# Mutating an antibody Fv against a MazG domain protein

The target was a bacterial MazG nucleotide pyrophosphohydrolase domain-containing protein, possibly a single domain of it.

Target sequence: MTDNEKKDLIKTSWALHAQVERGYLNHQAKQGDDDWLEKQRLLLADMALHLLQTAMLPGEIKSERLRDNLHAVLTISDQFLPQADLKKATEKIYSE

Starting antibody Fv: VH: QVQLVQSGAEVKKPGASVKVSCKASGYTFTLYTINWVRQAPGQGLEWMGDIDISDGETQYDKKFQGRVTMTRDTSISTAYMELSRLRSDDTAVYYCARGLGGSLGEPGMAVWGQGTTVTVSS VL: DIQMTQSPSFLSASVGDRVTITCRASQGIDDYIAWYQQKPEKAPKRLIYAADLLDSGVPSRFSGSGSGTEFTLTISSLQPEDFATYYCQQGYDYPWTFGQGTKLEIK

Backbone model:
Amino acid sequence: MTDNEKKDLIKTSWALHAQVERGYLNHQAKQGDDDWLEKQRLLLADMALHLLQTAMLPGEIKSERLRDNLHAVLTISDQFLPQADLKKATEKIYSE
Amino acid sequence: QVQLVQSGAEVKKPGASVKVSCKASGYTFTLYTINWVRQAPGQGLEWMGDIDISDGETQYDKKFQGRVTMTRDTSISTAYMELSRLRSDDTAVYYCARGLGGSLGEPGMAVWGQGTTVTVSS
Amino acid sequence: DIQMTQSPSFLSASVGDRVTITCRASQGIDDYIAWYQQKPEKAPKRLIYAADLLDSGVPSRFSGSGSGTEFTLTISSLQPEDFATYYCQQGYDYPWTFGQGTKLEIK
Repeated sequence: MTDNEKKDLIKTSWALHAQVERGYLNHQAKQGDDDWLEKQRLLLADMALHLLQTAMLPGEIKSERLRDNLHAVLTISDQFLPQADLKKATEKIYSE
Repeated sequence: QVQLVQSGAEVKKPGASVKVSCKASGYTFTLYTINWVRQAPGQGLEWMGDIDISDGETQYDKKFQGRVTMTRDTSISTAYMELSRLRSDDTAVYYCARGLGGSLGEPGMAVWGQGTTVTVSS
Repeated sequence: DIQMTQSPSFLSASVGDRVTITCRASQGIDDYIAWYQQKPEKAPKRLIYAADLLDSGVPSRFSGSGSGTEFTLTISSLQPEDFATYYCQQGYDYPWTFGQGTKLEIK
């Protein structure tokens, strides 16, 4: 993948982020509401776009940004995969 | 409900310091930057610097290097800007604004605080 | 530092007019530019980013174009609420410099 193709992917992610964030901001659910996980689905998509940007940035991946990206994704995903105990994985990301 | 709420107006004497706070809500604070922009009365916008919330790394405009310090406290989702050795020409409205930072981020800032007026007079 | 020069600095126009504001970068910035509207005593509002992408909730009469060093903001049919000051800002390299502003007033 060329550097121009990576830049095009990153630019596309800006518009996708705007759409997803608008959906999240318009969603009224609070923790405990029946539709809380639907709101969290939008936040998970937002986190995936941040990870895409980290992965596609030209040059070496910035480790601290990658750790924060993965922490966010795992934290949100834990609500969807409670039996996987993803909290343990989040602890290992920063154990260096 | 993405919001940046800033601390209240300040009146300072020359030589003093001011510290403005910017509390973020409604989004994952550590994945973004906070920029600080000021605007003197009747003047344009002036970028002062930003802070990457994940690691605390800062970038300052050379005009403010040595007088400005930008920090954050992730436990309360709050960013700070401190400007020291104030002069009368530091009288301005100071804004915080959320960005993505570096070459990762889209240009510009979509979310702004309400502004904090700092008046420096003898 | 990348310098952003807006023209004109001041513009007088009537409701319904087509208005164009130009921003020139001192070096190539690809499409890494944003446009803002600011009304008195309010924070700036981003209208356009990446040269031509409209922010959510911004009326379609606003558009942006350009790449490299020359960029334009166009208002296709000026409305009463569009009288404000407009700024460009580059996002290509630190520091994130702004243009000096264009004040748009009613004729």

Structures and outcomes alike came from a structural model, so they are plausible predictions that no experiment has checked. Numbering is sequential along each chain. Antibody residues are marked heavy or light, and all others are the target's.

The site was mostly helical. Heavy Leu31 rested against target Met47, His50 and Asp68, while CDR-H3 and the light chain surrounded target Trp14. Salt bridges joined heavy Arg98 to Glu21 and light Asp31 to Lys11. Each trial mutated the working design, the best so far, and was compared with it.

## Trial 1: heavy p.Pro107Lys and light p.Asp52Ser

Heavy p.Pro107Lys with light p.Asp52Ser was inferior by the score. Heavy Pro107 in CDR-H3 had lain against Trp14, while light Asp52 in CDR-L2 only grazed Lys11. The variant could not be placed reliably. Losing the proline ring beside Trp14 may have hurt, but neither mutation was tested alone.

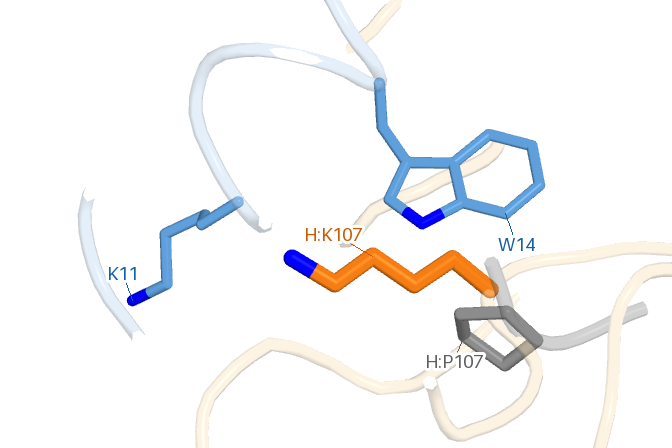
Heavy p.Pro107Lys is shown with the old side chain gray, the new one orange, and target Lys11 and Trp14 blue. Only one of the repeated predictions is pictured each time, with dashes for its possible hydrogen bonds; only those that persist from model to model count as bonds in the text.

## Trial 2: heavy p.Thr30Lys and p.Ser54Lys

Combining heavy p.Thr30Lys and p.Ser54Lys left the score about level. In CDR-H2, heavy Lys54 replaced a hydrogen bond to Asp68 with a salt bridge, while heavy Lys30 in CDR-H1 found no lasting partner. Heavy Tyr32 gained a hydrogen bond to Glu21 but let go of His50, so gains and losses may have cancelled.

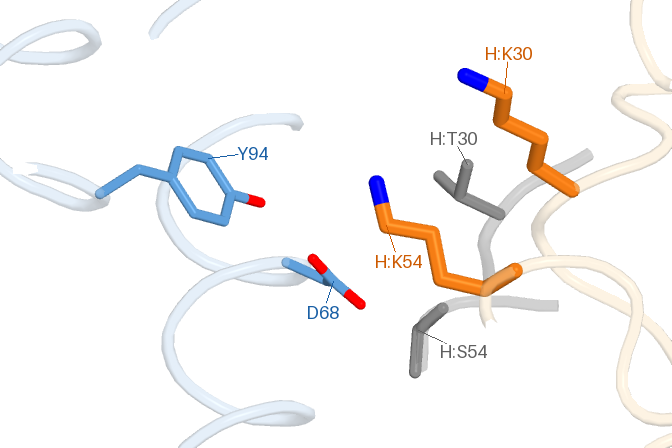
Heavy p.Ser54Lys and p.Thr30Lys appear with target Asp68 and Tyr94.

## Trial 3: heavy p.Arg98Ser and p.Gly105Ile

The CDR-H3 pair heavy p.Arg98Ser and p.Gly105Ile scored as inferior. Serine could not keep the arginine's salt bridge to Glu21, and isoleucine added bulk where glycine had skimmed Trp14. With no dependable pose, either explanation remained possible.

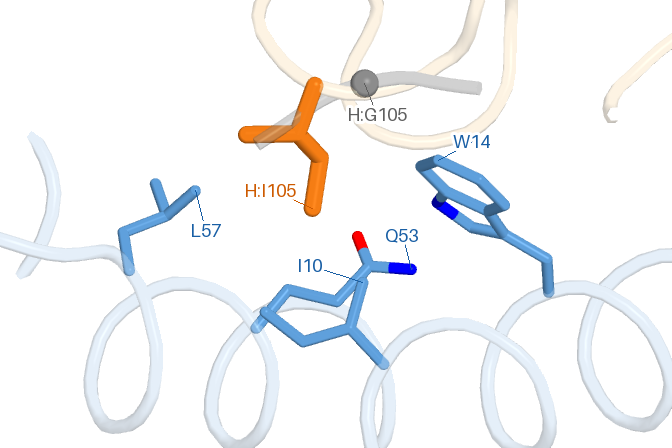
Heavy p.Gly105Ile is drawn with target Ile10, Trp14, Gln53 and Leu57.

## Trial 4: heavy p.Arg98Ile and p.Pro107Gln

Heavy p.Arg98Ile plus p.Pro107Gln was also inferior by the score. It removed both the charge facing Glu21 and the ring against Trp14, and its placement was uncertain. Each position had now featured in two setbacks, suggesting that the original residues mattered without proving it.

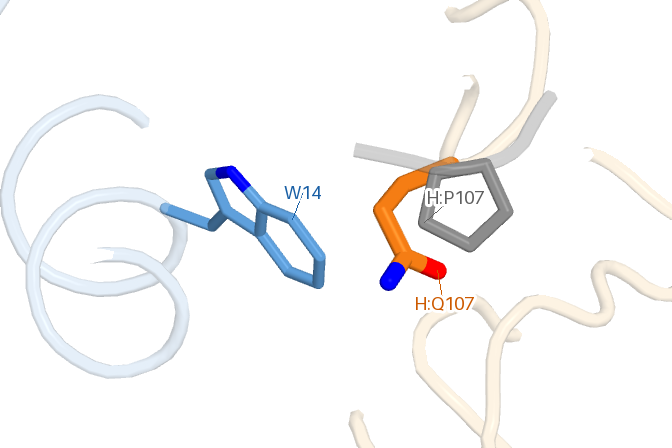
Heavy p.Pro107Gln, laid onto the earlier design's pose, is shown with target Trp14.

## Trial 5: heavy p.Leu31Tyr and light p.Asp31Arg

With heavy p.Leu31Tyr and light p.Asp31Arg, the design was inferior by the score. No trustworthy pose emerged. Tyrosine may have crowded the leucine's space by Met47 and His50, or the charge reversal in CDR-L1 may have turned attraction to Lys11 into repulsion.

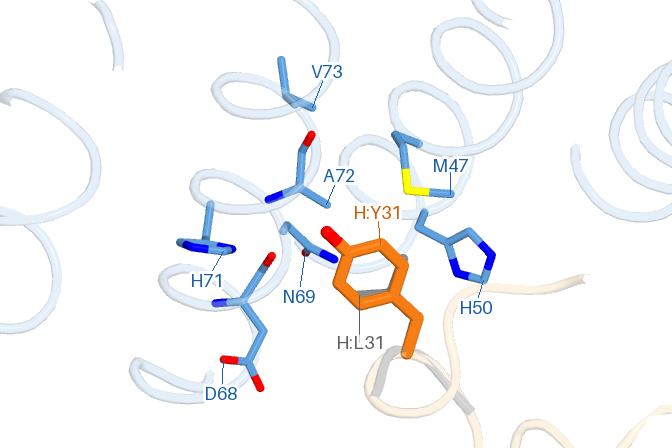
Heavy p.Leu31Tyr, overlaid on the earlier design's pose, appears with target Met47, His50, Asp68 and Asn69.

## Trial 6: heavy p.Ser54Ile and p.Glu106Ile

Heavy p.Ser54Ile and p.Glu106Ile together scored on a par with the working design. The pose shifted. Heavy Ile54 met Glu64 and Arg65 instead of bonding to Asp68, and heavy Ile106 reached Lys11 as well as Trp14. Heavy Pro107 and light Tyr32 lost their hold on Trp14, perhaps offsetting the new contacts.

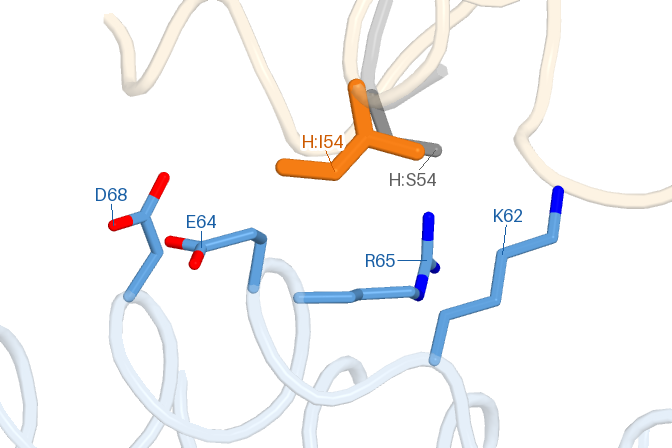
Heavy p.Ser54Ile is shown with target Lys62, Glu64, Arg65 and Asp68, the old binder laid onto the new pose.

## Trial 7: heavy p.Gly105Asp and p.Glu106Arg

The score hardly moved with heavy p.Gly105Asp and p.Glu106Arg. The aspartate made no persistent contact, and the arginine leaned on Trp14 as glutamate had. This contact probably depended more on the side chain's carbon stem than on its charge.

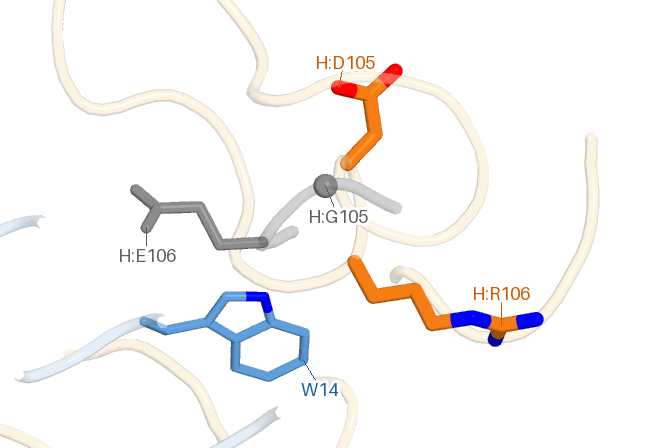
Heavy p.Glu106Arg and p.Gly105Asp are drawn with target Trp14.

## Trial 8: heavy p.Leu31Ala

Heavy p.Leu31Ala made little difference to the score. Alanine only brushed Met47 and His50 and no longer reached Asp68. The leucine's packing therefore seemed to contribute little: a visible contact need not be an important one.

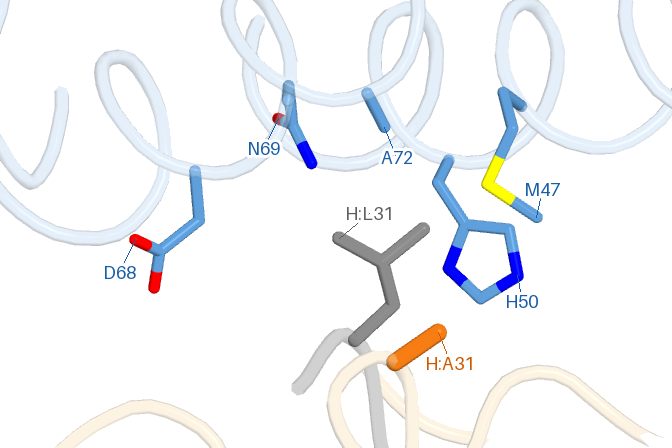
Heavy p.Leu31Ala appears with target Met47, His50, Asp68, Asn69 and Ala72.

## Trial 9: heavy p.Leu31Asp and light p.Tyr32Trp

Pairing heavy p.Leu31Asp with light p.Tyr32Trp gave an inferior score. The model settled on no clear pose. Aspartate may have been repelled by Asp68, which leucine had touched, or tryptophan may have been too large for the tyrosine's place against Trp14.

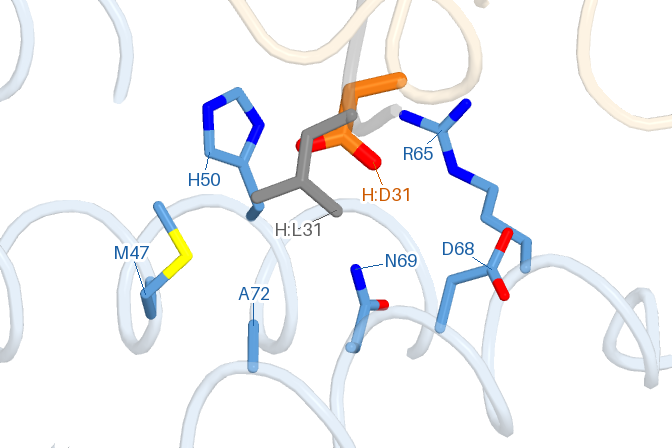
Heavy p.Leu31Asp is shown with target Met47, His50, Arg65 and Asp68.

## Trial 10: heavy p.Leu31Gln

Heavy p.Leu31Gln roughly tied with the working design. Glutamine kept the packing against Met47 and His50 and added hydrogen bonds to Asn69, to the backbone of Asp68 and, through its own backbone, to His50. These bonds may only have repaid the cost of stripping water from polar groups.

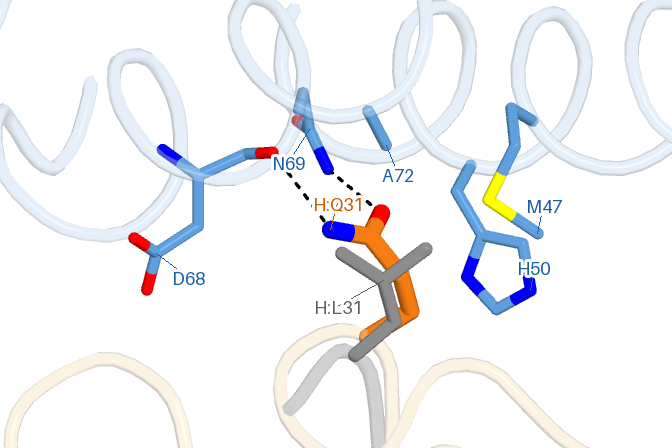
Heavy p.Leu31Gln is drawn with target Met47, His50, Asp68 and Asn69.

## Trial 11: heavy p.Leu104Phe

After heavy p.Leu104Phe, the score was essentially unchanged. This CDR-H3 leucine had contacted Leu57 and Arg65, with its backbone hydrogen-bonded to Trp14. Phenylalanine lay against Lys7 and Pro58 instead, apparently an even exchange.

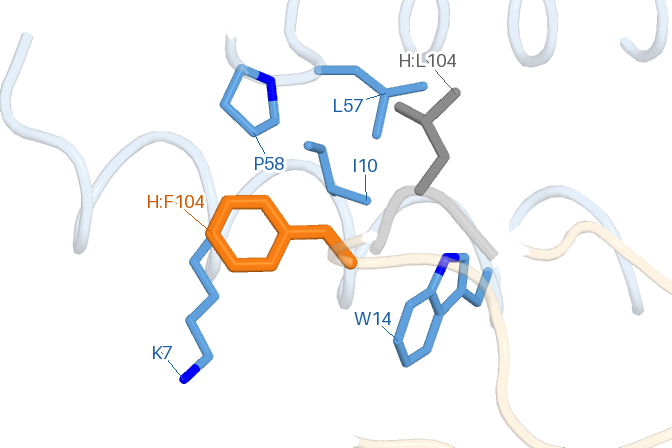
Heavy p.Leu104Phe appears with target Lys7, Trp14, Leu57 and Pro58, the old binder overlaid on the new pose.

## Trial 12: heavy p.Tyr32Asp and p.Asp52Gln

Heavy p.Tyr32Asp with p.Asp52Gln was neither superior nor inferior by the score. The tyrosine's hydrogen bonds to His17 and His50 vanished, leaving an aspartate near the similarly charged Glu21. In a shifted pose, heavy Gln52 bonded to Asp68 and heavy Phe29 met Met47, which may have compensated.

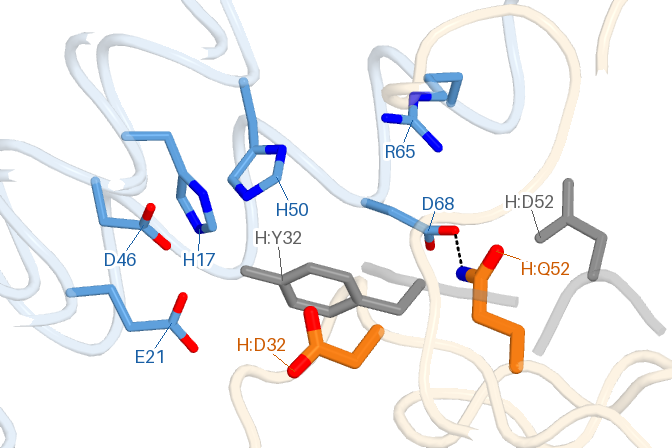
Heavy p.Tyr32Asp and p.Asp52Gln are shown with target His17, Glu21, His50 and Asp68.

## Trial 13: heavy p.Thr28Met and p.Ser54Tyr

Introducing heavy p.Thr28Met and p.Ser54Tyr produced a comparable score. In CDR-H1, methionine covered Met47 and Ala72, where threonine had scarcely reached Met47. Tyrosine exchanged the serine's hydrogen bond to Asp68 for one to Arg65. The contacts did not explain why the extra packing brought no gain.

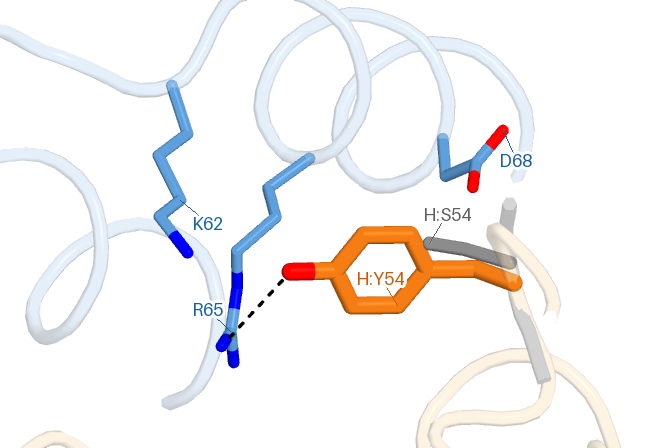
Heavy p.Ser54Tyr is drawn with target Lys62, Arg65 and Asp68.

## Trial 14: heavy p.Leu31Ile

Heavy p.Leu31Ile was about neutral by the score. Isoleucine touched Met47, His50 and Asp68 just as leucine had, consistent with their similar size and chemistry. No mutation had been kept, so the working design was still the starting Fv.

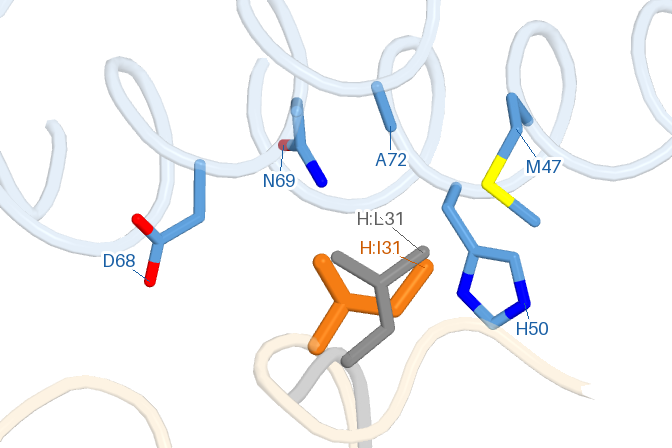
Heavy p.Leu31Ile appears with target Met47, His50 and Asp68.

## Trial 15: heavy p.Leu31Met and p.Asp52Glu

Heavy p.Leu31Met with p.Asp52Glu was superior by the score and became the working design. Flexible, unbranched methionine retained the leucine's contacts, reached Asn69 and hydrogen-bonded to His50 through its backbone. In CDR-H2, heavy Asp52 had lacked a stable partner, whereas glutamate, one carbon longer, formed a salt bridge with Arg65.

Elsewhere, Lys11 gained a salt bridge from light Asp30 and packing from light Tyr32. Better reach plausibly helped, though the credit could not be divided between the mutations.

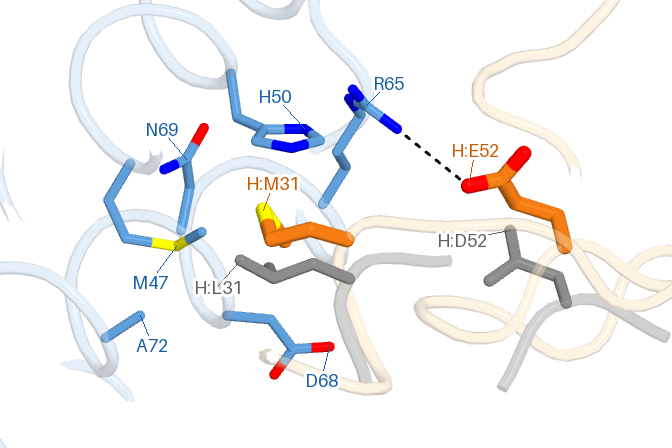
Heavy p.Leu31Met and p.Asp52Glu are shown with target Met47, His50, Arg65, Asp68 and Asn69.

## Trial 16: heavy p.Thr28Phe and p.Leu100Met

Adding heavy p.Thr28Phe and p.Leu100Met yielded a superior score, and both were carried forward. In the working design, threonine had rested on Met47 alone, while phenylalanine spread across Leu43, Met47, Ala72 and Ile76. In CDR-H3, methionine settled against His50, replacing the leucine's glancing contacts, although heavy Tyr32 lost its packing with His17. Covering a hydrophobic patch with a broad ring was a likely benefit, but its effect was not isolated.

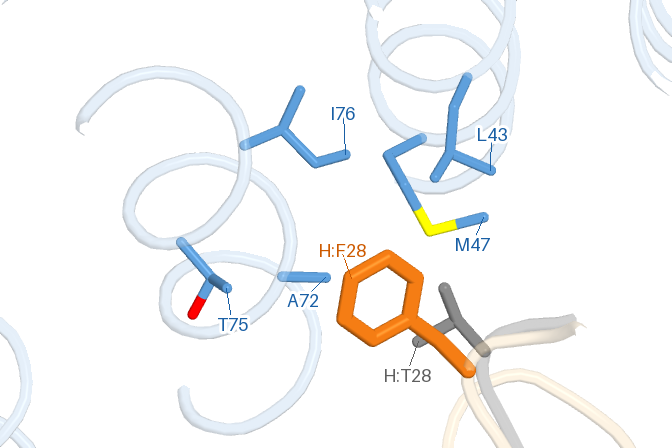
Heavy p.Thr28Phe is drawn with target Leu43, Met47, Ala72, Thr75 and Ile76.

## Trial 17: heavy p.Thr33Asp and p.Leu104Tyr

The variant with heavy p.Thr33Asp and p.Leu104Tyr proved superior by the score and replaced the working design. Heavy position 33 had no consistent target contact before or after. Heavy Tyr104 kept the Leu57 contact and the backbone bond to Trp14, and traded Gln53 for Ile10 and Arg65. Heavy Tyr32 lost its hydrogen bond to His50.

A ring with a polar tip may have suited this mixed surface. However, the neutral phenylalanine mutation had been tried in a different background, and an indirect effect of heavy Asp33 remained possible.

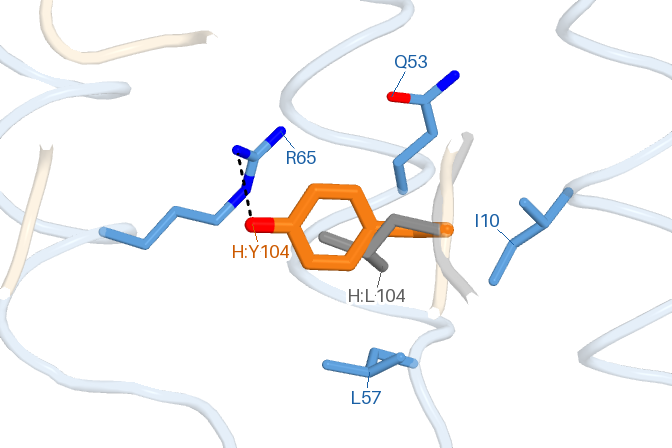
Heavy p.Leu104Tyr appears with target Ile10, Gln53, Leu57 and Arg65.

## Trial 18: heavy p.Ser103Tyr

Heavy p.Ser103Tyr scored as superior and was kept. This CDR-H3 serine had grazed Leu57, and tyrosine made only faint contact with Ile10 and Leu57. Heavy Met31 gained packing against Arg65, but the contacts offered no clear explanation for the improvement.

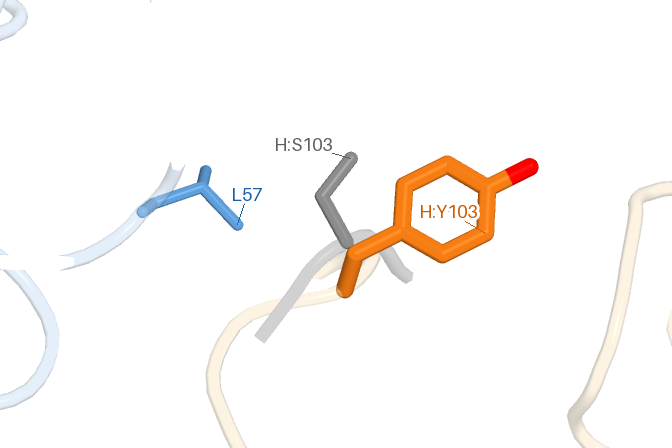
Heavy p.Ser103Tyr is shown with target Leu57.

## The resulting design

The best design came from trial 18 and was far superior to the start by the score, with a confidently predicted interface. It carried heavy p.Thr28Phe, p.Leu31Met, p.Thr33Asp, p.Asp52Glu, p.Leu100Met, p.Ser103Tyr and p.Leu104Tyr, with the light chain unchanged.

Final sequence: VH: QVQLVQSGAEVKKPGASVKVSCKASGYFFTMYDINWVRQAPGQGLEWMGDIEISDGETQYDKKFQGRVTMTRDTSISTAYMELSRLRSDDTAVYYCARGMGGYYGEPGMAVWGQGTTVTVSS VL: DIQMTQSPSFLSASVGDRVTITCRASQGIDDYIAWYQQKPEKAPKRLIYAADLLDSGVPSRFSGSGSGTEFTLTISSLQPEDFATYYCQQGYDYPWTFGQGTKLEIK

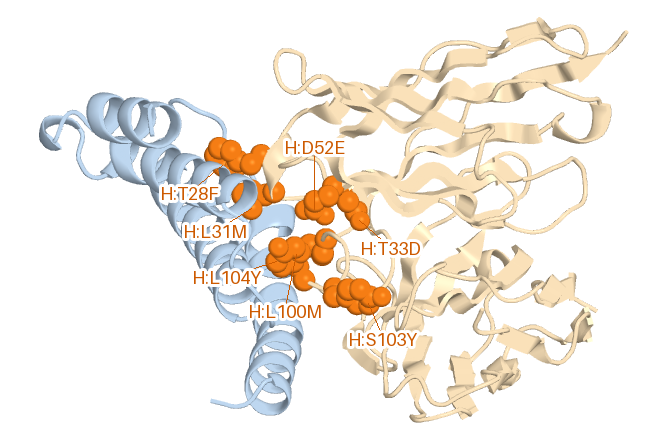
The whole final complex is shown with the target pale blue, the binder pale orange and the mutated side chains as orange spheres.

## What this target wanted from a binder

The predictions favored designs with broad hydrophobic coverage: an aromatic ring at heavy 28 over Leu43, Met47, Ala72 and Ile76, and flexible methionines at heavy 31 and 100 around His50. They also favored tyrosine at heavy 104, against Leu57 and Arg65, and at heavy 103, the only improvement made by a lone mutation.

The preferred interface matched charges, pairing heavy Glu52 with Arg65, heavy Glu57 with Lys62, heavy Arg98 with Glu21 and light Asp31 with Lys11. Target Trp14 stayed enclosed by heavy Glu106 and Pro107 and light Tyr32, Ala50 and Leu53. Heavy positions 54 and 106 tolerated varied chemistry without gain.

The predictions argued against replacing heavy Arg98 or Pro107, reversing the charge of light Asp31, enlarging light Tyr32, or putting tyrosine or aspartate at heavy 31. Each of these cautions came from paired mutations and so remained tentative.